Client: The target is the N-terminal domain-containing protein of the co-chaperone DjlA from Flavobacteriaceae.
Target sequence: MSDFKTTWTQKELSAYLLLYCANVDYIESEEEVEMIRAKVDPAEYKSIHKEFEHDNDYQSIQKIQAAVERLGLSKTHIDIMIAEMKALFVADGEFDATEHALFNGIKKLLEEQ
Starting antibody Fv, heavy-chain then light-chain, each numbered sequentially: VH: EVQLQQSGPVLVKPGASVKISCKASGYTFTNYIMHWVRQSNGKSLEWIGRIEVKDGKTSYKHNFKDKASLTVDKSSSTAYMELHSLTSEDSAVYYCARELLPYWGQGTTLTVSS VL: QAVVTQESALTTSPGETVTLTCRSSTGADSIRHFANWVQEKPDHLFTGLIAGTFIQLPGVPARFSGSLIGDKAALTITGAQTEDEAIYFCALRFGDYLVFGGGTKLTVL
All structures and binding outcomes discussed here are computed by a structure prediction model; no assay has measured any of them.

Client: The starting design is the first incumbent. One variant carries two substitutions: Y to E at heavy-chain position 32, in CDR-H1, and Y to V at heavy-chain position 103, in CDR-H3. Y32 hydrogen-bonds to target D96 and E99 and lies against E99; Y103 only grazes target T98. Up, down, or flat: how does this variant affect binding?

Consultant: Down, by prediction. The modelled complex is too uncertain to read new contacts from. E32 would put a negative charge near two target acids, so repulsion is a plausible cause, but Y103V may share the blame. The starting design stays the incumbent.

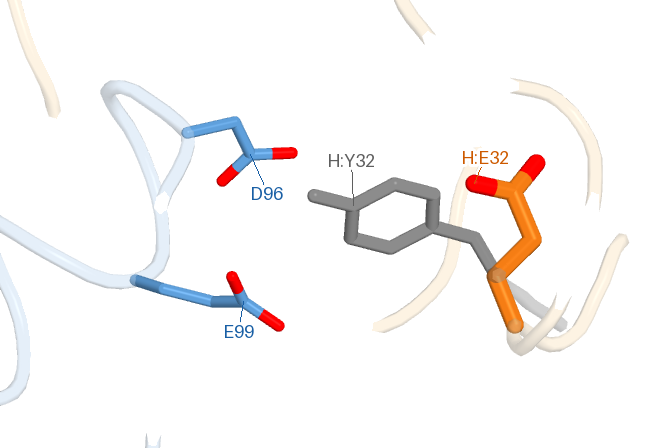
Heavy-chain Y32E near target D96 and E99, with the old side chain in gray, the new one in orange and the target's residues in blue. Throughout, dashed lines are the polar contacts of just the one model drawn; the text goes by what most predictions agree on, which may be fewer bonds.

Client: Take L to F at heavy-chain position 100, in CDR-H3. L100 makes apolar contact with target Y26 and L102. How does the substitution alter the way the binder recognises the target?

Consultant: Recognition worsens, according to the prediction. The placement is again too uncertain to say what F100 touches. F is larger than L, so a poor fit is possible, but no contacts are available to support that. The incumbent is unchanged.

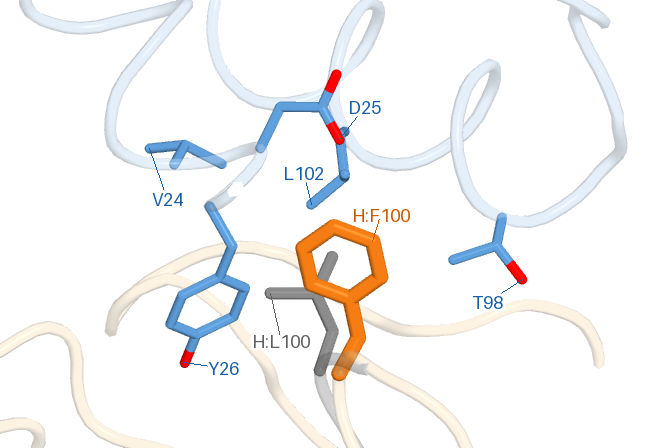
Heavy-chain L100F, with target V24, D25, Y26, T98 and L102.

Client: On the light-chain, consider T to S at position 53, in CDR-L2. T53 hydrogen-bonds to target D57. Is this variant affinity-enhancing, affinity-reducing, or neutral toward the target?

Consultant: Affinity-enhancing, as predicted. S53 keeps the hydrogen bond to D57. Nearby, light-chain L68 now also touches D57, while heavy-chain E99 comes close to target E99, a pairing of like charges. S keeps the hydroxyl and sheds a methyl group, which may ease the fit, though the contacts don't prove it. T53S is carried forward in the new incumbent.

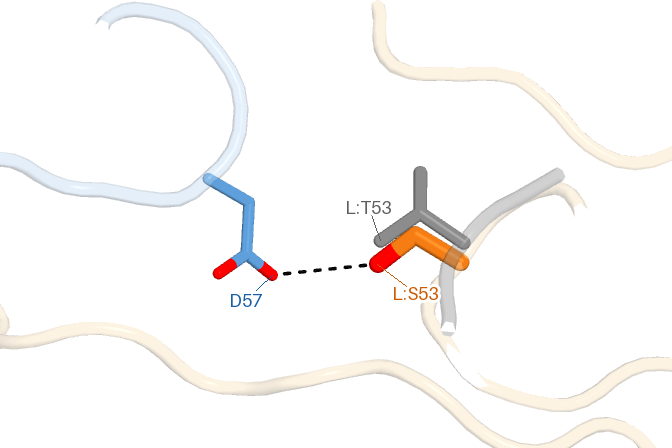
Light-chain T53S beside target D57.

Client: Now L to F at heavy-chain position 100 again, this time alongside S53. L100 still touches target Y26 and L102. True or false: compared with the incumbent, this changes binding to the target very little?

Consultant: False; binding is predicted to deteriorate. F100 does reach more of the target, touching D25, Y26, T98 and L102. Elsewhere, though, heavy-chain Y32 loses its contact with E94 and light-chain I55 loses I106. The larger ring may gain locally at its neighbours' expense. L100 stays.

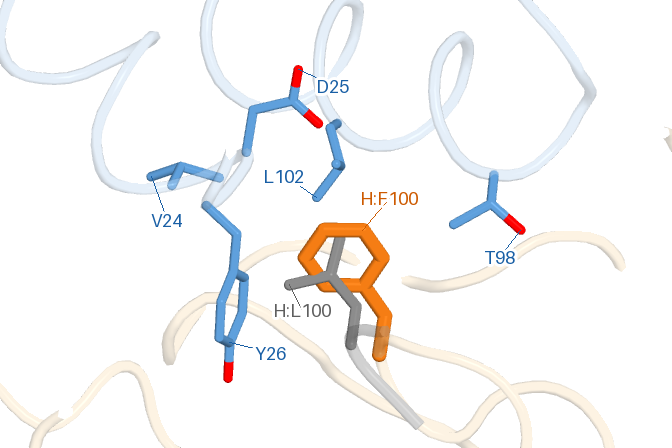
Heavy-chain L100F in the S53 background, with target V24, D25, Y26, T98 and L102.

Client: At heavy-chain position 28, in CDR-H1, T hydrogen-bonds to target E94. Up, down, or flat: what does T to N do to binding?

Consultant: Flat, on the prediction. N28 has only a loose contact with E94, and the hydrogen bond is gone. That bond probably contributes little here. With no gain, T28 stays in the incumbent.

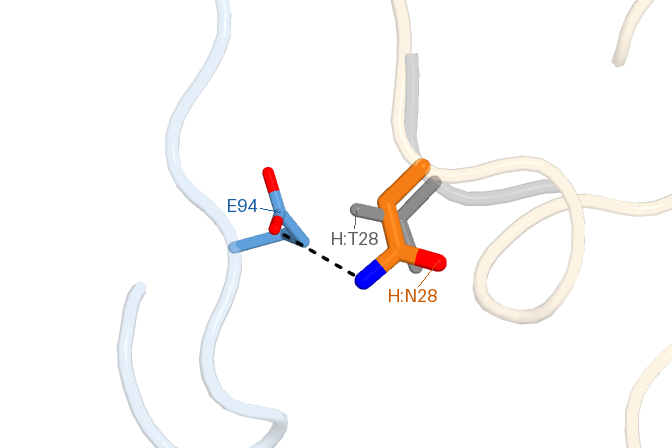
Heavy-chain T28N near target E94.

Client: Y103, in CDR-H3 of the heavy-chain, lightly touches target A97 and T98. How does Y to Q there alter recognition of the target?

Consultant: Recognition worsens, and the predicted loss is large. Q103 has no lasting contact with the target. Q lacks the aromatic ring of Y, which may matter, but such slight contacts don't explain a fall of this size. Y103 is retained.

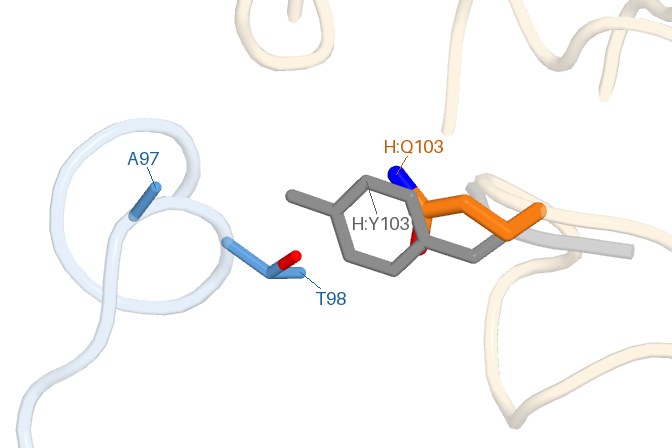
Heavy-chain Y103Q near target A97 and T98.

Client: Back to heavy-chain position 32, now Y to H. Y32 lies against target E94 and E99 and hydrogen-bonds to D96 and E99. Is the variant affinity-enhancing, affinity-reducing, or neutral?

Consultant: Neutral, by prediction. H32 only brushes D96. Heavy-chain T28 also loses its hydrogen bond to E94, and light-chain R93 loses one to Y26. The contacts don't explain why losing all this costs so little. Y32 remains in the incumbent.

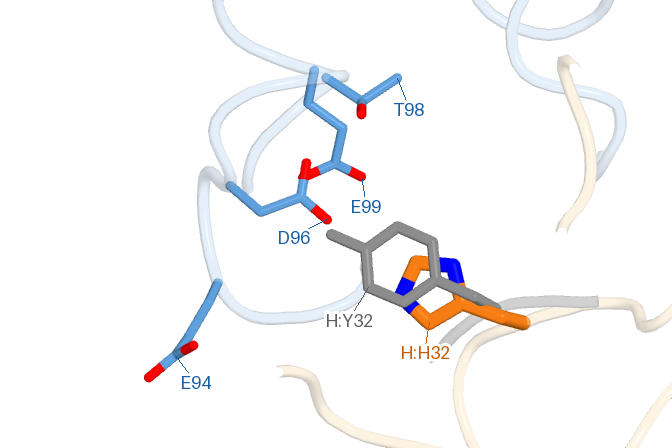
Heavy-chain Y32H, with target E94, D96, T98 and E99.

Client: Light-chain R93, in CDR-L3, has a side chain that hydrogen-bonds to the backbone of target N23 and V24 and to Y26, and also lies against Y26. True or false: R to K here changes binding very little?

Consultant: False; binding is predicted to deteriorate sharply. K93 still rests against Y26, but all those hydrogen bonds disappear. Both side chains are positively charged, so charge alone seems insufficient; R's greater hydrogen-bonding capacity is the likelier difference. R93 stays.

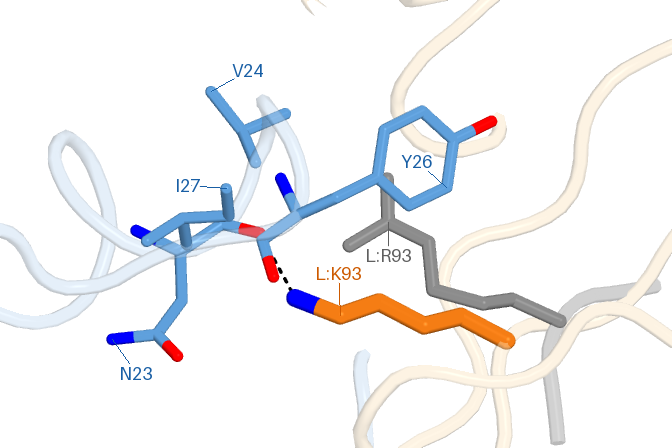
Light-chain R93K, with target N23, V24, Y26 and I27.

Client: Another substitution at heavy-chain position 32: Y to F. It keeps the ring and removes the hydroxyl that can hydrogen-bond to D96 and E99. The ring of Y32 also lies against E94 and E99. Up, down, or flat?

Consultant: Flat, as modelled. F32 touches D96 but forms no hydrogen bonds, while light-chain F54 picks up a contact with L109. The hydroxyl of Y32 appears dispensable in this setting. The incumbent keeps Y32.

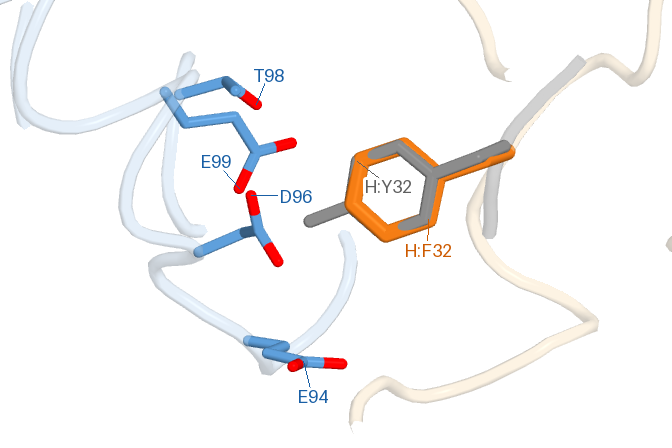
Heavy-chain Y32F, with target E94, D96, T98 and E99.

Client: Consider a paired variant: L to F at heavy-chain position 100 with R to K at light-chain position 32, in CDR-L1. L100 touches target Y26 and L102. R32 hydrogen-bonds to the backbone of F52 and D55 and to S60, forms a salt bridge with D57 and lies against F52. How does the pair alter recognition?

Consultant: Recognition improves, by prediction. F100 again reaches D25, Y26, T98 and L102. K32 keeps the hydrogen bonds to the backbone of F52 and D55 and touches F52, N56 and D57, but gives up the salt bridge and the bond to S60. L100F alone is worse in this same background, so R32K makes the difference once F100 is present; its effect beside L100 is untested. K preserves the positive charge near D55 and D57, which may be enough here. Both substitutions join S53 in the new incumbent.

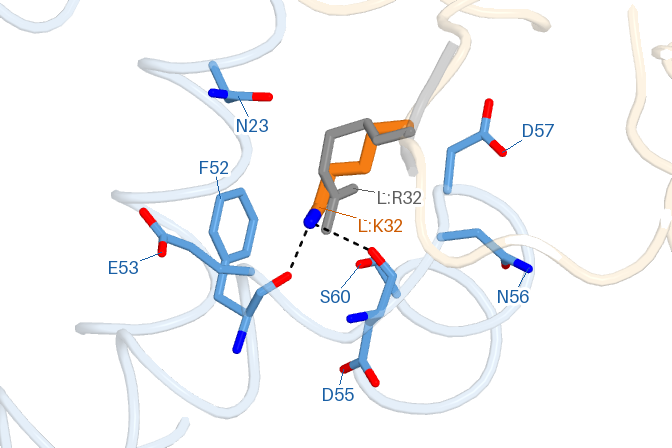
Light-chain R32K, with target N23, F52, E53, D55, N56, D57 and S60.

Client: Next, R to S at heavy-chain position 98, in CDR-H3, together with R to W at light-chain position 93. R98 hydrogen-bonds to target T98; R93 hydrogen-bonds to the backbone of N23 and lies against Y26. Affinity-enhancing, affinity-reducing, or neutral?

Consultant: Affinity-reducing, and strongly so in the prediction. No dependable new contacts can be read. Both substitutions remove a positive charge and hydrogen-bonding capacity, a plausible cause, but this variant can't divide the loss between them. Both R residues stay.

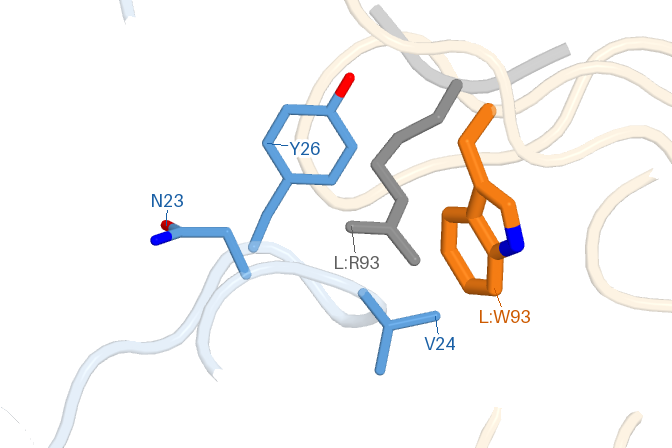
Light-chain R93W, with target N23, V24 and Y26.

Client: Heavy-chain I33, in CDR-H1, makes apolar contact with target Y26. True or false: I to G at this position changes binding very little?

Consultant: False; binding is predicted to improve. G33 itself has no lasting target contact. Around it, heavy-chain Y32 gains contact with E99, heavy-chain K54 hydrogen-bonds to the backbone of D92, and light-chain F54 reaches L109. Removing the bulk of I may let these neighbours settle better. I33G is carried forward with F100, K32 and S53.

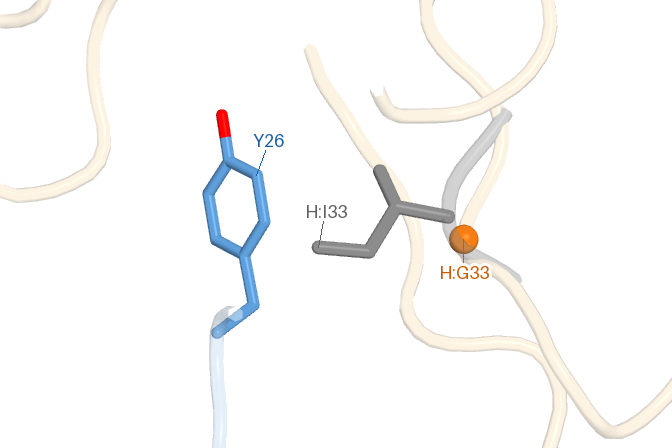
Heavy-chain I33G near target Y26.

Client: Light-chain F34, in CDR-L1, lies against target Y20, N23 and V24, and its backbone hydrogen-bonds to D57. Up, down, or flat: what does F to E do?

Consultant: Down, by a large predicted margin. The binder is modelled in a different place, where E34 forms a salt bridge with target K39 and sits close to E84, a like charge. Replacing an apolar aromatic ring with a charged side chain probably disfavours the original site. F34 stays.

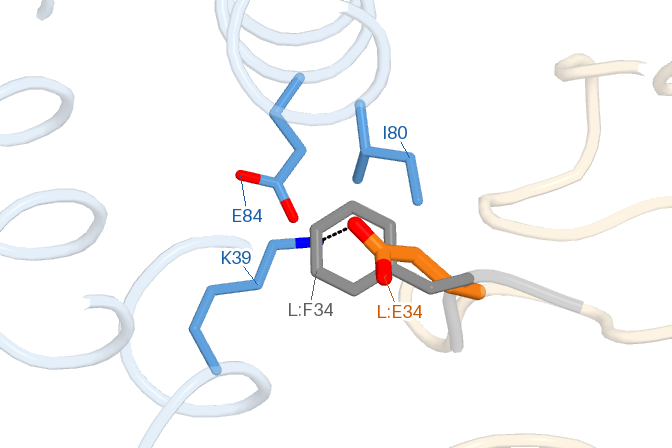
Light-chain F34E, with the old binder laid onto the new pose and target K39, I80 and E84 drawn.

Client: Two substitutions in light-chain CDR-L2 come together: G to R at position 52 and F to L at position 54. G52 lightly touches target Y20 and V24; F54 makes apolar contact with I61, G105, I106 and L109. How does this alter recognition?

Consultant: Recognition worsens greatly in the prediction. R52 gains hydrogen bonds to Y20 and the backbone of N23, plus a salt bridge with D57, yet L54 keeps only I61 and L109. The smaller, non-aromatic L may fill the apolar patch less well, but R52 could also be responsible. The incumbent keeps G52 and F54.

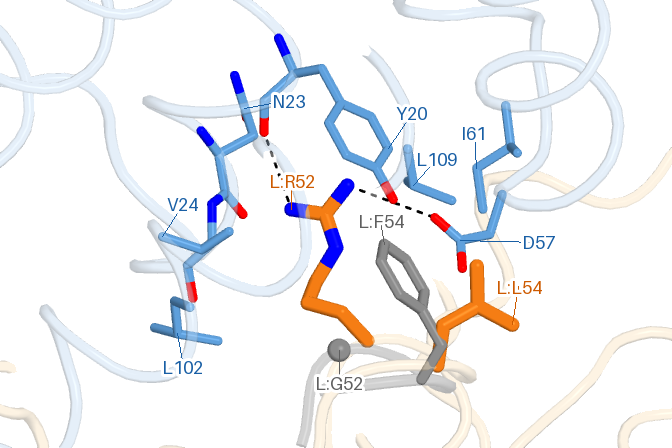
Light-chain G52R and F54L, with target Y20, N23, V24, D57, I61, L102 and L109.

Client: Light-chain D29, in CDR-L1, hydrogen-bonds through its backbone to target N56. Is D to H affinity-enhancing, affinity-reducing, or neutral?

Consultant: Affinity-reducing, as predicted. H29 has no lasting target contact; light-chain K32 loses its contact with D55, and I55 loses G105 and I106. Since the lost hydrogen bond is a backbone one, the larger side chain may be disturbing the local fit. D29 stays.

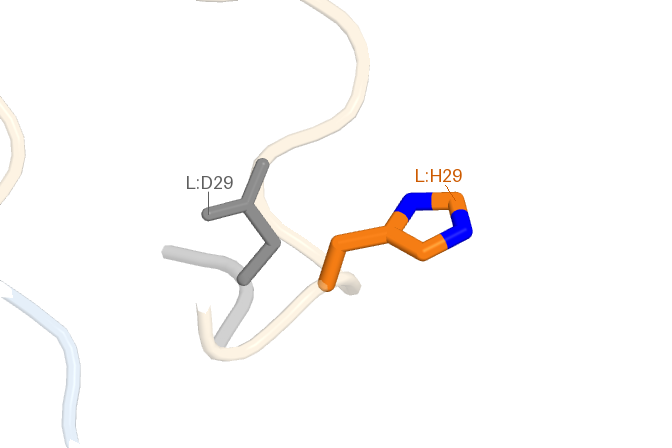
Light-chain D29H, with no target residue close enough to be drawn.

Client: Light-chain position 54 again, now F to Q alone. F54 touches target I61, G105, I106 and L109. True or false: binding changes very little?

Consultant: False; binding is predicted to deteriorate severely. Q54 has only faint contact with I61 and L109. K32 gains a hydrogen bond to S60, but D29 loses its bond to N56. A polar side chain probably suits this largely apolar patch poorly. F54 remains.

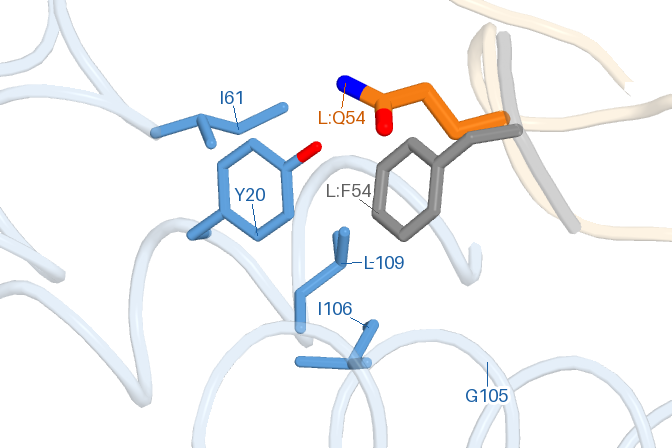
Light-chain F54Q, with target Y20, I61, G105, I106 and L109.

Client: Finally for the charged edge, K to N at heavy-chain position 54, in CDR-H2, is paired with L to D at light-chain position 98, in CDR-L3. K54 forms a salt bridge with target D92 and hydrogen-bonds to its backbone; L98 lightly touches Y26. Up, down, or flat?

Consultant: Down, with a large predicted loss. The new contacts can't be read reliably. N54 would forfeit the charge that pairs with D92, a plausible cause, but L98D isn't separated from it. The incumbent is unchanged.

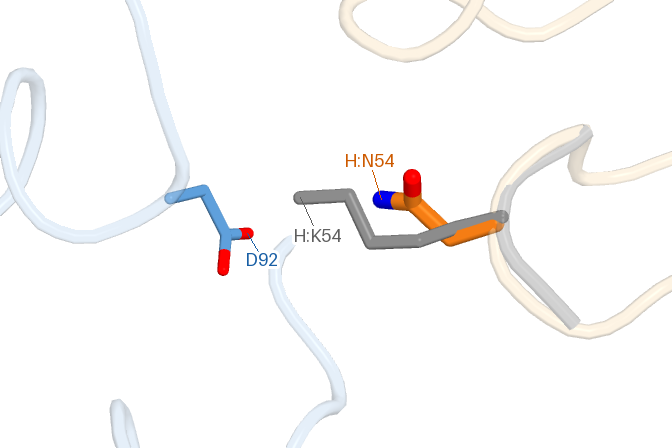
Heavy-chain K54N near target D92, with the variant laid onto the earlier design's pose.

Client: Which design stands as the overall best?

Consultant: The incumbent with heavy-chain I33G and L100F and light-chain R32K and T53S. It is predicted to bind far better than the starting design.
Final design, heavy-chain then light-chain: VH: EVQLQQSGPVLVKPGASVKISCKASGYTFTNYGMHWVRQSNGKSLEWIGRIEVKDGKTSYKHNFKDKASLTVDKSSSTAYMELHSLTSEDSAVYYCAREFLPYWGQGTTLTVSS VL: QAVVTQESALTTSPGETVTLTCRSSTGADSIKHFANWVQEKPDHLFTGLIAGSFIQLPGVPARFSGSLIGDKAALTITGAQTEDEAIYFCALRFGDYLVFGGGTKLTVL

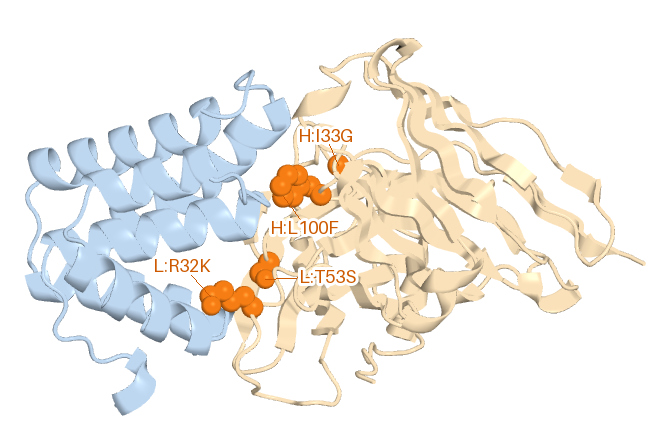
The whole final complex, with the target in pale blue, the binder in pale orange and the side chains that differ from the start as orange spheres.

Client: What does this target want from a binder?

Consultant: The predictions favor aromatic anchors on the light-chain. F54 covers I61, G105, I106 and L109; Q there is strongly unfavorable, and L is too when paired with G52R. F34 serves Y20, N23 and V24, where E is strongly disfavored. R93 should stay R: K loses the hydrogen bonds around N23, V24 and Y26, and W also fails, though alongside R98S.

Around D55 and D57, K32 works well with F100, and a small hydroxyl residue, S53, keeps its bond to D57. F100 is favored only with K32 in place; alone, it is unfavorable. D29 is better kept than changed to H.

On the heavy-chain, G33 is preferred over I, despite touching nothing itself. Y103 is worth keeping over Q, for reasons the contacts leave unclear. Position 32 tolerates Y, F or H, and position 28 tolerates T or N. Near the target's acids D92, E94, D96 and E99, the advice is to keep K54's positive charge and avoid adding acids such as E32, with the caution that both were tested only in pairs.